Scientist: The target is a Streptomyces helicase associated domain-containing protein: MRGAEAFTRGLAALAQYIKRERTVVPRQHTEQITVDGQDHDVRPGVWVSNQKNRRDKLNEQQLAQLAALGLDWA

The starting antibody Fv, numbered sequentially along its heavy (H:) and light (L:) chains, is: VH: EVQLVESGGGLVQPGGSLRLSCAASGFTLTNYSIHWVRQAPGKGLEWVAYIYRLLGFEYYADSVKGRFTISADTSKNTAYLQMNSLRAEDTAVYYCARVDIAFDSSGRSSKYFAYWGQGTLVTVSS VL: DIQMTQSPSSLSASVGDRVTITCRASQSIGNNLAWYQQKPGKAPKLLIYSASRLQSGVPSRFSGSRSGTDFTLTISSLQPEDFATYYCQQISIFSATFGQGTKVEIK

Computed backbone of the complex, before any changes:
């Protein structure tokens, strides 16, 4: 349950970065997003690494969303 | 059964406007990347635009940027292509297609169009 | 932008022939390539995805392979229903790209 909120926040931060910059996010980059009027700082590169380490726990939709952002898990 | 049905094609003057619809059934359209692909008479396939509503992505080919707008209506399970400032070179059959994704054992993805509509003809002429 | 260079643009063949069509990607795309068949007046039909995987319902005489950025569609024994135009294609984050097409005609 908490993982679903964290996934949505990480995905939103990565999507916002890619829409703006159209390139691979640097690992050290911090992206500010706003959810329910609250600002959050996210490191989408770190978050991607965490999703890569837990790939077997992601459902089909989560995998498809990440693949749509250009992520491969080699 | 997954289906896509295009509608809204027709004859239109240069400079005119037309809105195409891509009605989906058998799946929730906004959870997938939906593309428009066109084919001028006697020519090859040309990608036009896509929408991935869930991610908030809309992208366009350079040839249509600023003239075409892609959108989706969740309640109608339908994507739209609004075509403005139409030109003769926009004459084509317009297809919509759904992207499906396959993953290998290492998690590498590949993307492809498994489902296409039947196409709708747009003719831009004086 | 990734360009797909498809060859030949057309070929003539007889029923029973082995047919080979190639695409080259302008940069590495791994196995992210699909092949389509299109007959006049019809939508394209998926044949091969992930470079070499056969779509359900597609005859086993169709196969795909990759060597680096070079991709090949092979029809091992051409049948009358295989006379059509074939396209390769890839999808990226920002766009999709098709090869120019290969028309396979009866000799």
């Amino acid at each position: 349950m908490r993982g679903a909120e964290a996934f949505t926040r990480g995905l939103a931060a990565l999507a916002q970065y890619i829409k703006r910059e159209r390139t691979v996010v640097p690992r050290q980059h911090t992206e500010q997003i706003t959810v329910d009027g609250q600002d959050h700082d996210v490191r989408p590169g770190v978050w991607v690494s965490n999703q890569k380490n837990r790939r077997d726990k992601l459902n089909e939709q989560q995998l498809a969303q990440l693949a749509a952002l250009g992520l491969d898990w080699a | 059964e997954v289906q896509l049905v295009e509608s809204g094609g027709g004859l239109v003057q240069p400079g005119g406007s037309l809105r195409l619809s891509c009605a989906a059934s058998g799946f929730t359209l906004t959870n997938y990347s939906i593309h428009w692909v066109r084919q001028a008479p006697g020519k090859g396939l040309e990608w036009v635009a896509y929408i991935y509503r869930l991610l908030g992505f809309e992208y366009y080919a350079d040839s249509v940027k600023g003239r075409f707008t892609i959108s989706a209506d969740t309640s109608k399970n339908t994507a739209y292509l609004q075509m403005n400032s139409l030109r003769a070179e926009d004459t084509a059959v317009y297809y919509c297609a759904r992207v499906d994704i396959a993953f290998d054992s290492s998690g590498r993805s590949s993307k492809y169009f498994a489902y296409w509509g039947q196409g709708t003809l747009v003719t831009v002429s004086s | 932008d990734i360009q797909m260079t498809q060859s030949p643009s057309s070929l003539s063949a007889s029923v029973g022939d082995r047919v080979t069509i190639t695409c080259r990607a302008s940069q590495s795309i791994g196995n992210n390539l699909a092949w389509y068949q299109q007959k006049p007046g019809k939508a394209p039909k998926l044949l091969i995805y992930s470079a070499s995987r056969l779509q359900s319902g597609v005859p086993s005489r169709f196969s795909g392979s990759r060597s680096g950025t070079d991709f090949t569609l092979t029809i091992s024994s051409l049948q009358p229903e295989d006379f059509a135009t074939y396209y390769c294609q890839q999808i990226s984050i920002f766009s999709a790209t098709f090869g120019q097409g290969t028309k396979v005609e009866i000799k």

All structures and effects of sequence changes here are inferred from computation, not measured.

The first step is H:L55→R, in CDR-H2, where the leucine rests against target L11 and L69. Would it be expected to raise or lower binding?

Colleague: It is predicted to lower it sharply. No reliable pose emerges, but burying a charge between two leucines is probably costly.

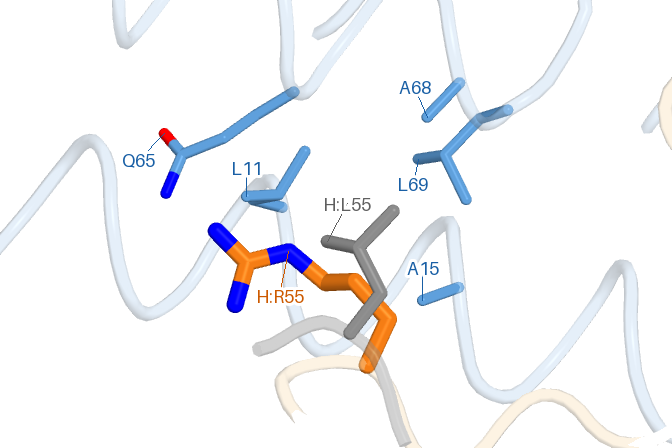
H:L55→R near target L11 and L69, with the old side chain gray, the new one orange and the target blue. In every panel, a dashed line is a polar contact in that particular model; the text counts only contacts that most of the models share.

Scientist: Next come H:G107→A and H:S109→L in CDR-H3, with L:F94→W in CDR-L3. The glycine hydrogen-bonds backbone to backbone with target W73, the serine bonds to D72, and the phenylalanine touches I18 and R22. Before I order this, is it predicted to hurt binding?

Colleague: Yes, predicted binding suffers. The pose is too uncertain to show why, and no single replacement can be blamed.

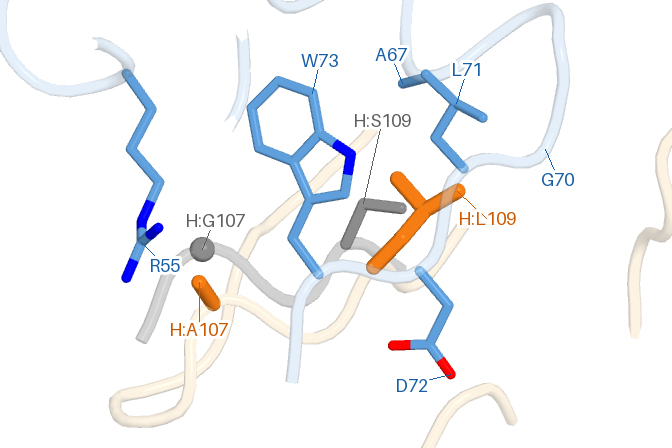
H:S109→L and H:G107→A near target D72 and W73.

Scientist: Any expected binding penalty from H:G56→D, H:G107→R and L:F94→L? H:G56 has a backbone hydrogen bond to target K19, and the other two sit as before.

Colleague: Yes, a predicted penalty. Again there is no trustworthy pose to explain it, so we keep the starting design.

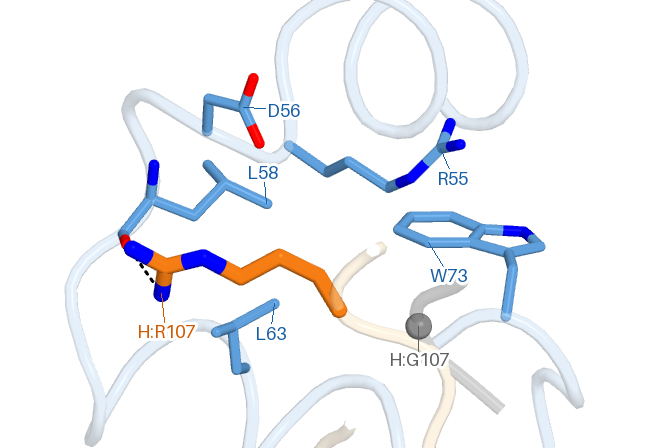
H:G107→R near target R55, L63 and W73.

Scientist: H:S106 grazes target R55, W73 and A74, beside H:G107 and its bond to W73. Is the variant with H:S106→R and H:G107→L expected to bind more tightly?

Colleague: Yes, it is predicted to, and it becomes the incumbent. The arginine only brushes R55 and W73, while the leucine lies against both. That added nonpolar contact may be the reason, though the replacements aren't separated.

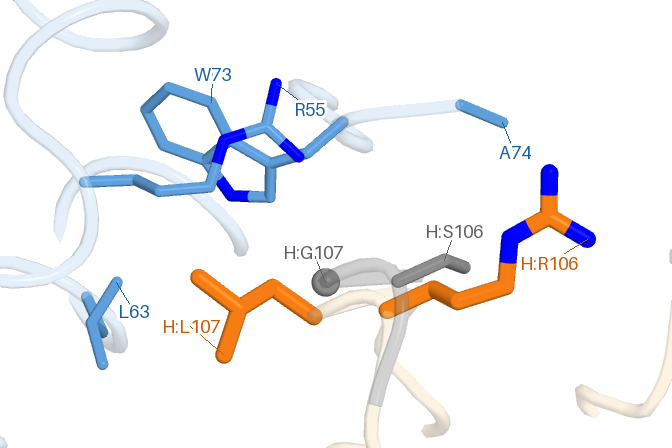
H:G107→L and H:S106→R near target R55 and W73.

Scientist: Now H:E58→T, H:F103→K and H:L107→G. The glutamate forms a salt bridge with target K19, the phenylalanine covers L63 and A67, and the leucine meets R55 and W73. Does predicted binding rise or fall?

Colleague: It is expected to fall steeply. No dependable pose results, but giving up a salt bridge and two hydrophobic side chains together is a plausible cause.

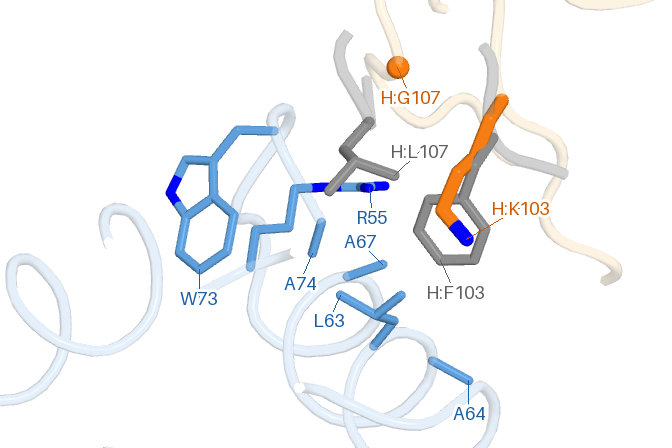
H:F103→K and H:L107→G near target R55, L63, A67 and W73.

Scientist: Do H:L55→I and H:I101→Y hurt? The leucine touches target L11 and L69, and the isoleucine, in CDR-H3, touches A64 and A67.

Colleague: No, they help in the prediction, and both carry forward. H:I55 lies against Q65 and L69, while H:Y101 keeps both alanines. Small alanines may leave room for a broad ring, but either replacement could be responsible.

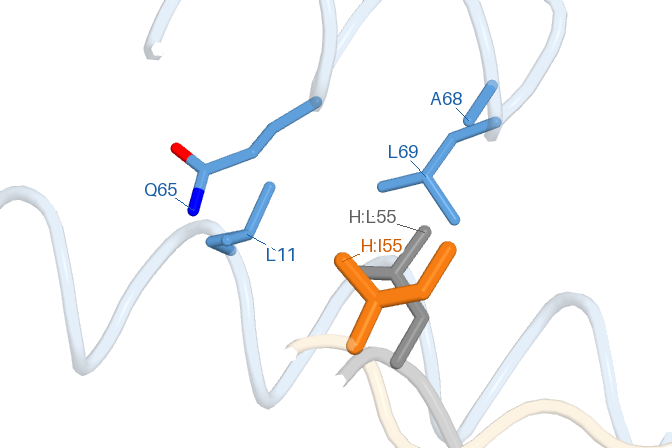
H:L55→I near target L11, Q65 and L69.

Scientist: Any penalty from H:I55→W, replacing that contact with target Q65 and L69?

Colleague: Yes, a predicted penalty. Tryptophan shifts to L11, A12 and A15. New contacts form elsewhere, but the salt bridge from H:E58 to K19 disappears. The ring probably doesn't fit where isoleucine sits.

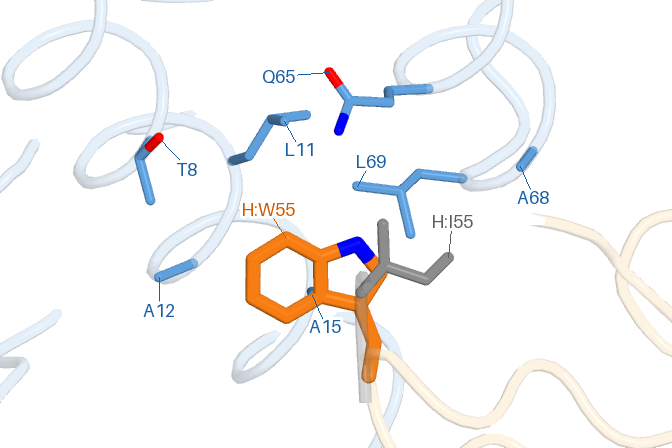
H:I55→W near target L11, A12, A15 and L69.

Scientist: Next door, H:L54 leans on target Q65. Is the H:L54→S variant expected to bind more tightly than the incumbent?

Colleague: Yes, by the prediction, so it takes over. Serine hydrogen-bonds to Q65, while H:Y52 gains contact with Q65 and H:N31 with Q61. A small hydroxyl seems to suit these glutamines and may let its neighbors approach.

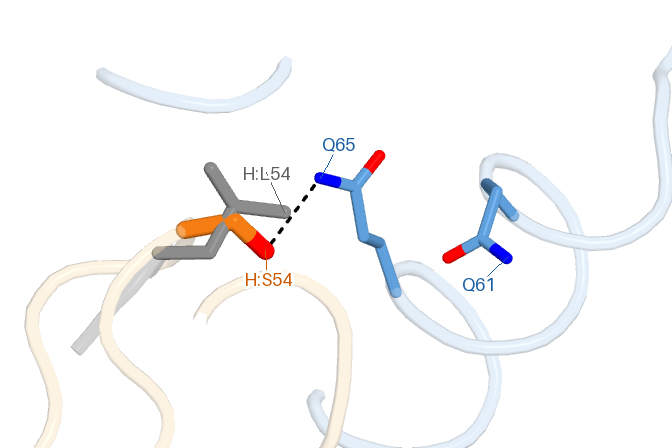
H:L54→S near target Q61 and Q65.

Scientist: H:N31, in CDR-H1, now touches target Q61, and H:F103 covers L63 and A67. Would H:N31→D with H:F103→R be expected to raise or lower binding?

Colleague: Neither, by the prediction, so the incumbent stays. The aspartate hydrogen-bonds to Q61, and H:S109 bonds to D72's backbone. The arginine touches L63 and A74 but nears positively charged R55, and H:L107 loses W73. Gains and losses may cancel.

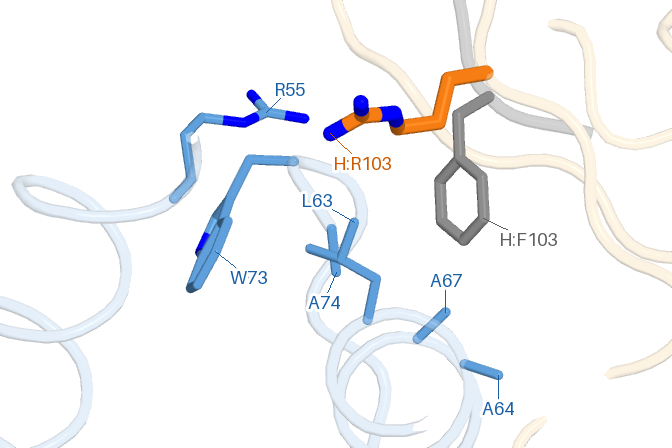
H:F103→R near target R55, L63 and A74.

Scientist: Take H:S54→L, H:I55→F and H:L107→G. The serine bonds to target Q65, the isoleucine touches Q65 and L69, and the leucine meets R55 and W73. Does modelled binding suffer?

Colleague: Yes, it is expected to. H:L54 still touches Q65, H:F55 spreads across L11, A15, Q65 and L69, and H:G107 keeps a backbone bond to W73. Losing the serine's bond and the leucine's packing may outweigh the ring's wider reach.

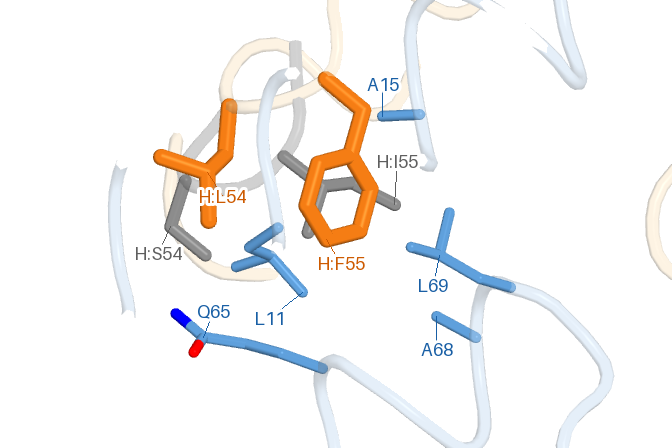
H:I55→F and H:S54→L near target L11, A15, Q65 and L69.

Scientist: In the incumbent, H:G56 only brushes target K19, and H:Y59 brushes K19 and R22. Any penalty from H:G56→N with H:Y59→R?

Colleague: Yes, a modelled penalty. H:N56 makes a backbone hydrogen bond to K19, and H:R59 bonds to the backbone of I18 and K19. However, the arginine sits near R22, and L:I93 loses G70. Repulsion on this positive patch may offset the new bonds.

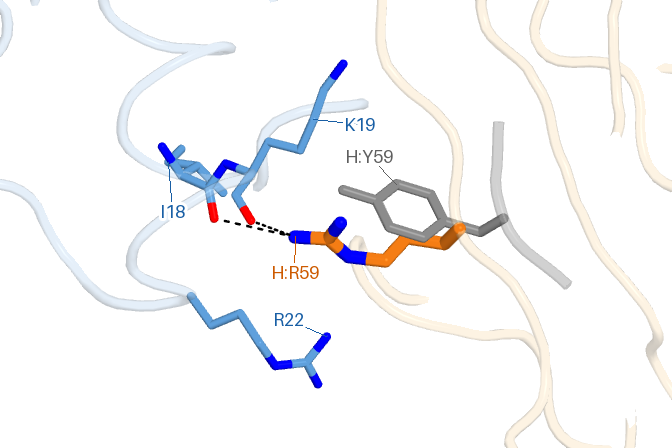
H:Y59→R near target I18, K19 and R22.

Scientist: L:F94 lies against target I18 and R22. Is the L:F94→D variant predicted to bind more tightly?

Colleague: No, predicted binding is weaker. Aspartate forms a salt bridge with R22 but gives up I18, and H:K111 loses its bond to A67's backbone. An exposed charge pair probably can't repay the lost hydrophobic cover.

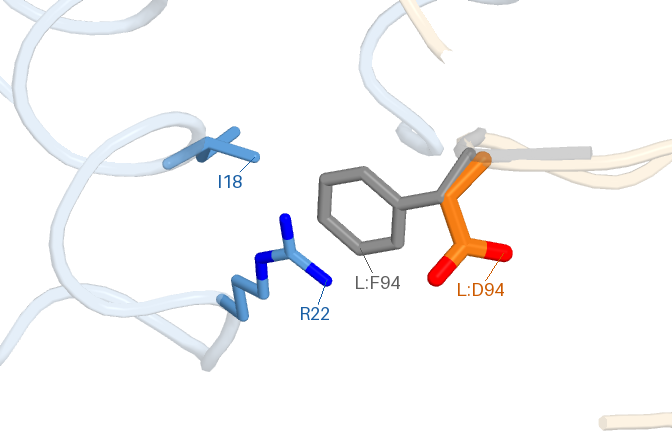
L:F94→D near target I18 and R22.

Scientist: By now H:S109 only grazes target A67. Would H:S109→A be expected to raise or lower binding?

Colleague: Neither; predicted binding is about the same, and the serine stays. Alanine grazes A67 too, and H:I55 picks up L11. The hydroxyl seems to contribute little in this design.

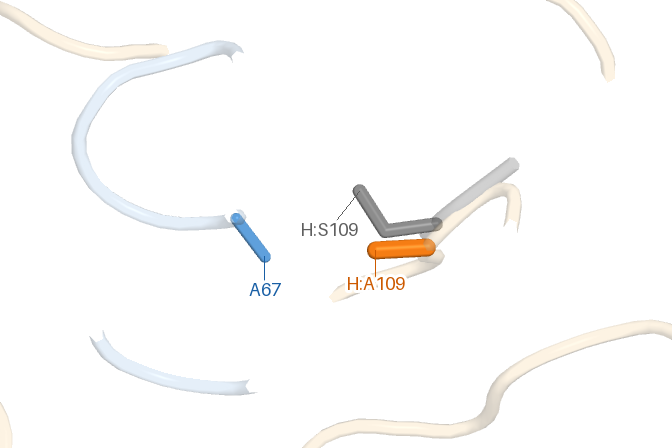
H:S109→A near target A67.

Scientist: Consider H:S54→L, H:Y59→I and H:F103→R. The serine bonds to target Q65, the tyrosine brushes K19 and R22, and the phenylalanine covers L63 and A67. Do they hurt?

Colleague: No, they are predicted to help, giving a new incumbent. H:L54 touches Q61 and Q65 and makes a backbone bond to Q65, while H:I59 has no lasting contact. H:R103 is still near R55 but this time forms a salt bridge with E60, and H:R108 forms one with D72. Those bridges may outweigh H:L107 losing W73 and H:K65 approaching R22. Both H:L54 and H:R103 appeared in earlier variants that brought no gain, so context seems to matter.

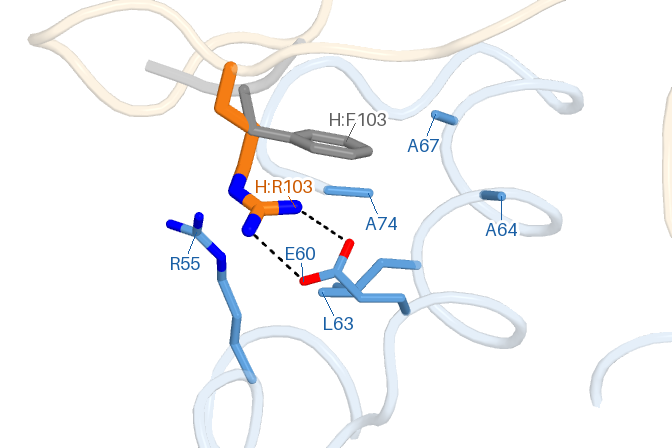
H:F103→R near target R55, E60 and A74.

Scientist: Any penalty from H:I55→F with H:R103→Y? The isoleucine touches target Q65 and L69, and the arginine pairs with E60 and touches A74.

Colleague: Yes, a large predicted one. H:F55 again spreads to L11 and A15, and H:Y103 touches L63, A67 and W73 while bonding to the backbone of L63 and A64. But the E60 bridge is gone, H:L54 loses Q61 and its bond to Q65, and H:Y52 loses Q65. Either replacement could be the cause.

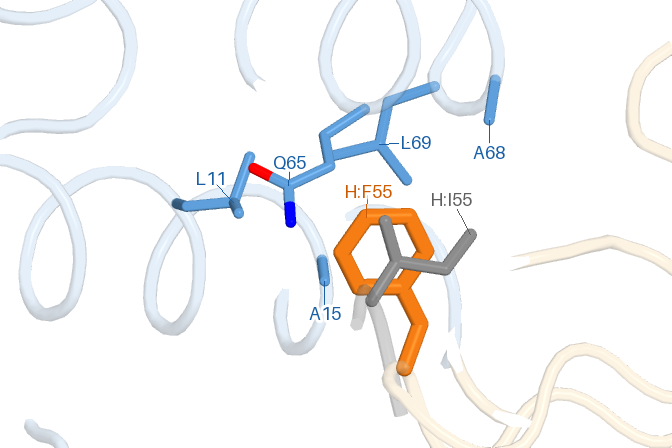
H:I55→F near target L11, A15, Q65 and L69.

Scientist: Which design is best overall?

Colleague: The one carrying H:L55→I, H:Y59→I, H:I101→Y, H:F103→R, H:S106→R and H:G107→L. Its modelled interface is confident, and it is predicted to bind far better than the start: VH: EVQLVESGGGLVQPGGSLRLSCAASGFTLTNYSIHWVRQAPGKGLEWVAYIYRLIGFEIYADSVKGRFTISADTSKNTAYLQMNSLRAEDTAVYYCARVDYARDSRLRSSKYFAYWGQGTLVTVSS VL: DIQMTQSPSSLSASVGDRVTITCRASQSIGNNLAWYQQKPGKAPKLLIYSASRLQSGVPSRFSGSRSGTDFTLTISSLQPEDFATYYCQQISIFSATFGQGTKVEIK

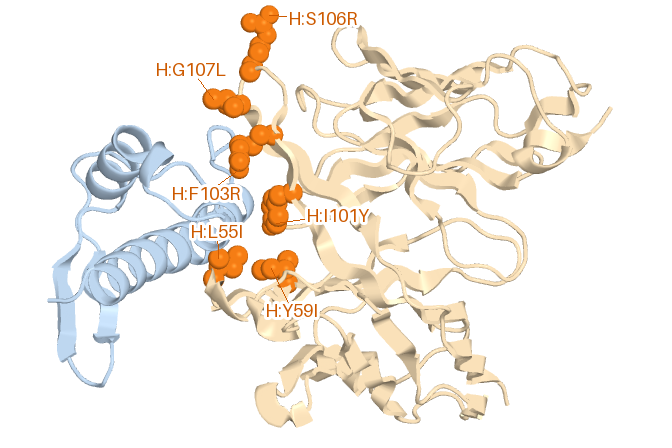
The final complex, with the target pale blue, the binder pale orange and side chains that differ from the start as orange spheres.

Scientist: So what does this target want from a binder?

Colleague: The predictions favor nonpolar cover on its helices. That means a medium aliphatic side chain at H:55 against L69, and rings at H:52, H:57 and H:101 over A15, A64, A67, A68 and L69. L:I93 and L:F94 cover I18, and H:L107 lies against R55. At H:54, serine or leucine can serve, each hydrogen-bonding to Q65 in the favored designs.

Around that core, they favor complementary charges: H:E58 with K19, H:R108 with D72, and H:R103 where it reaches E60.

They disfavor arginine or tryptophan at H:55 and aspartate at L:94. Phenylalanine at H:55, arginine at H:59 and a return to glycine at H:107 are also suspect, though each appears only alongside other replacements. A new hydrogen bond or salt bridge is no guarantee of a predicted gain, especially when it costs existing contacts.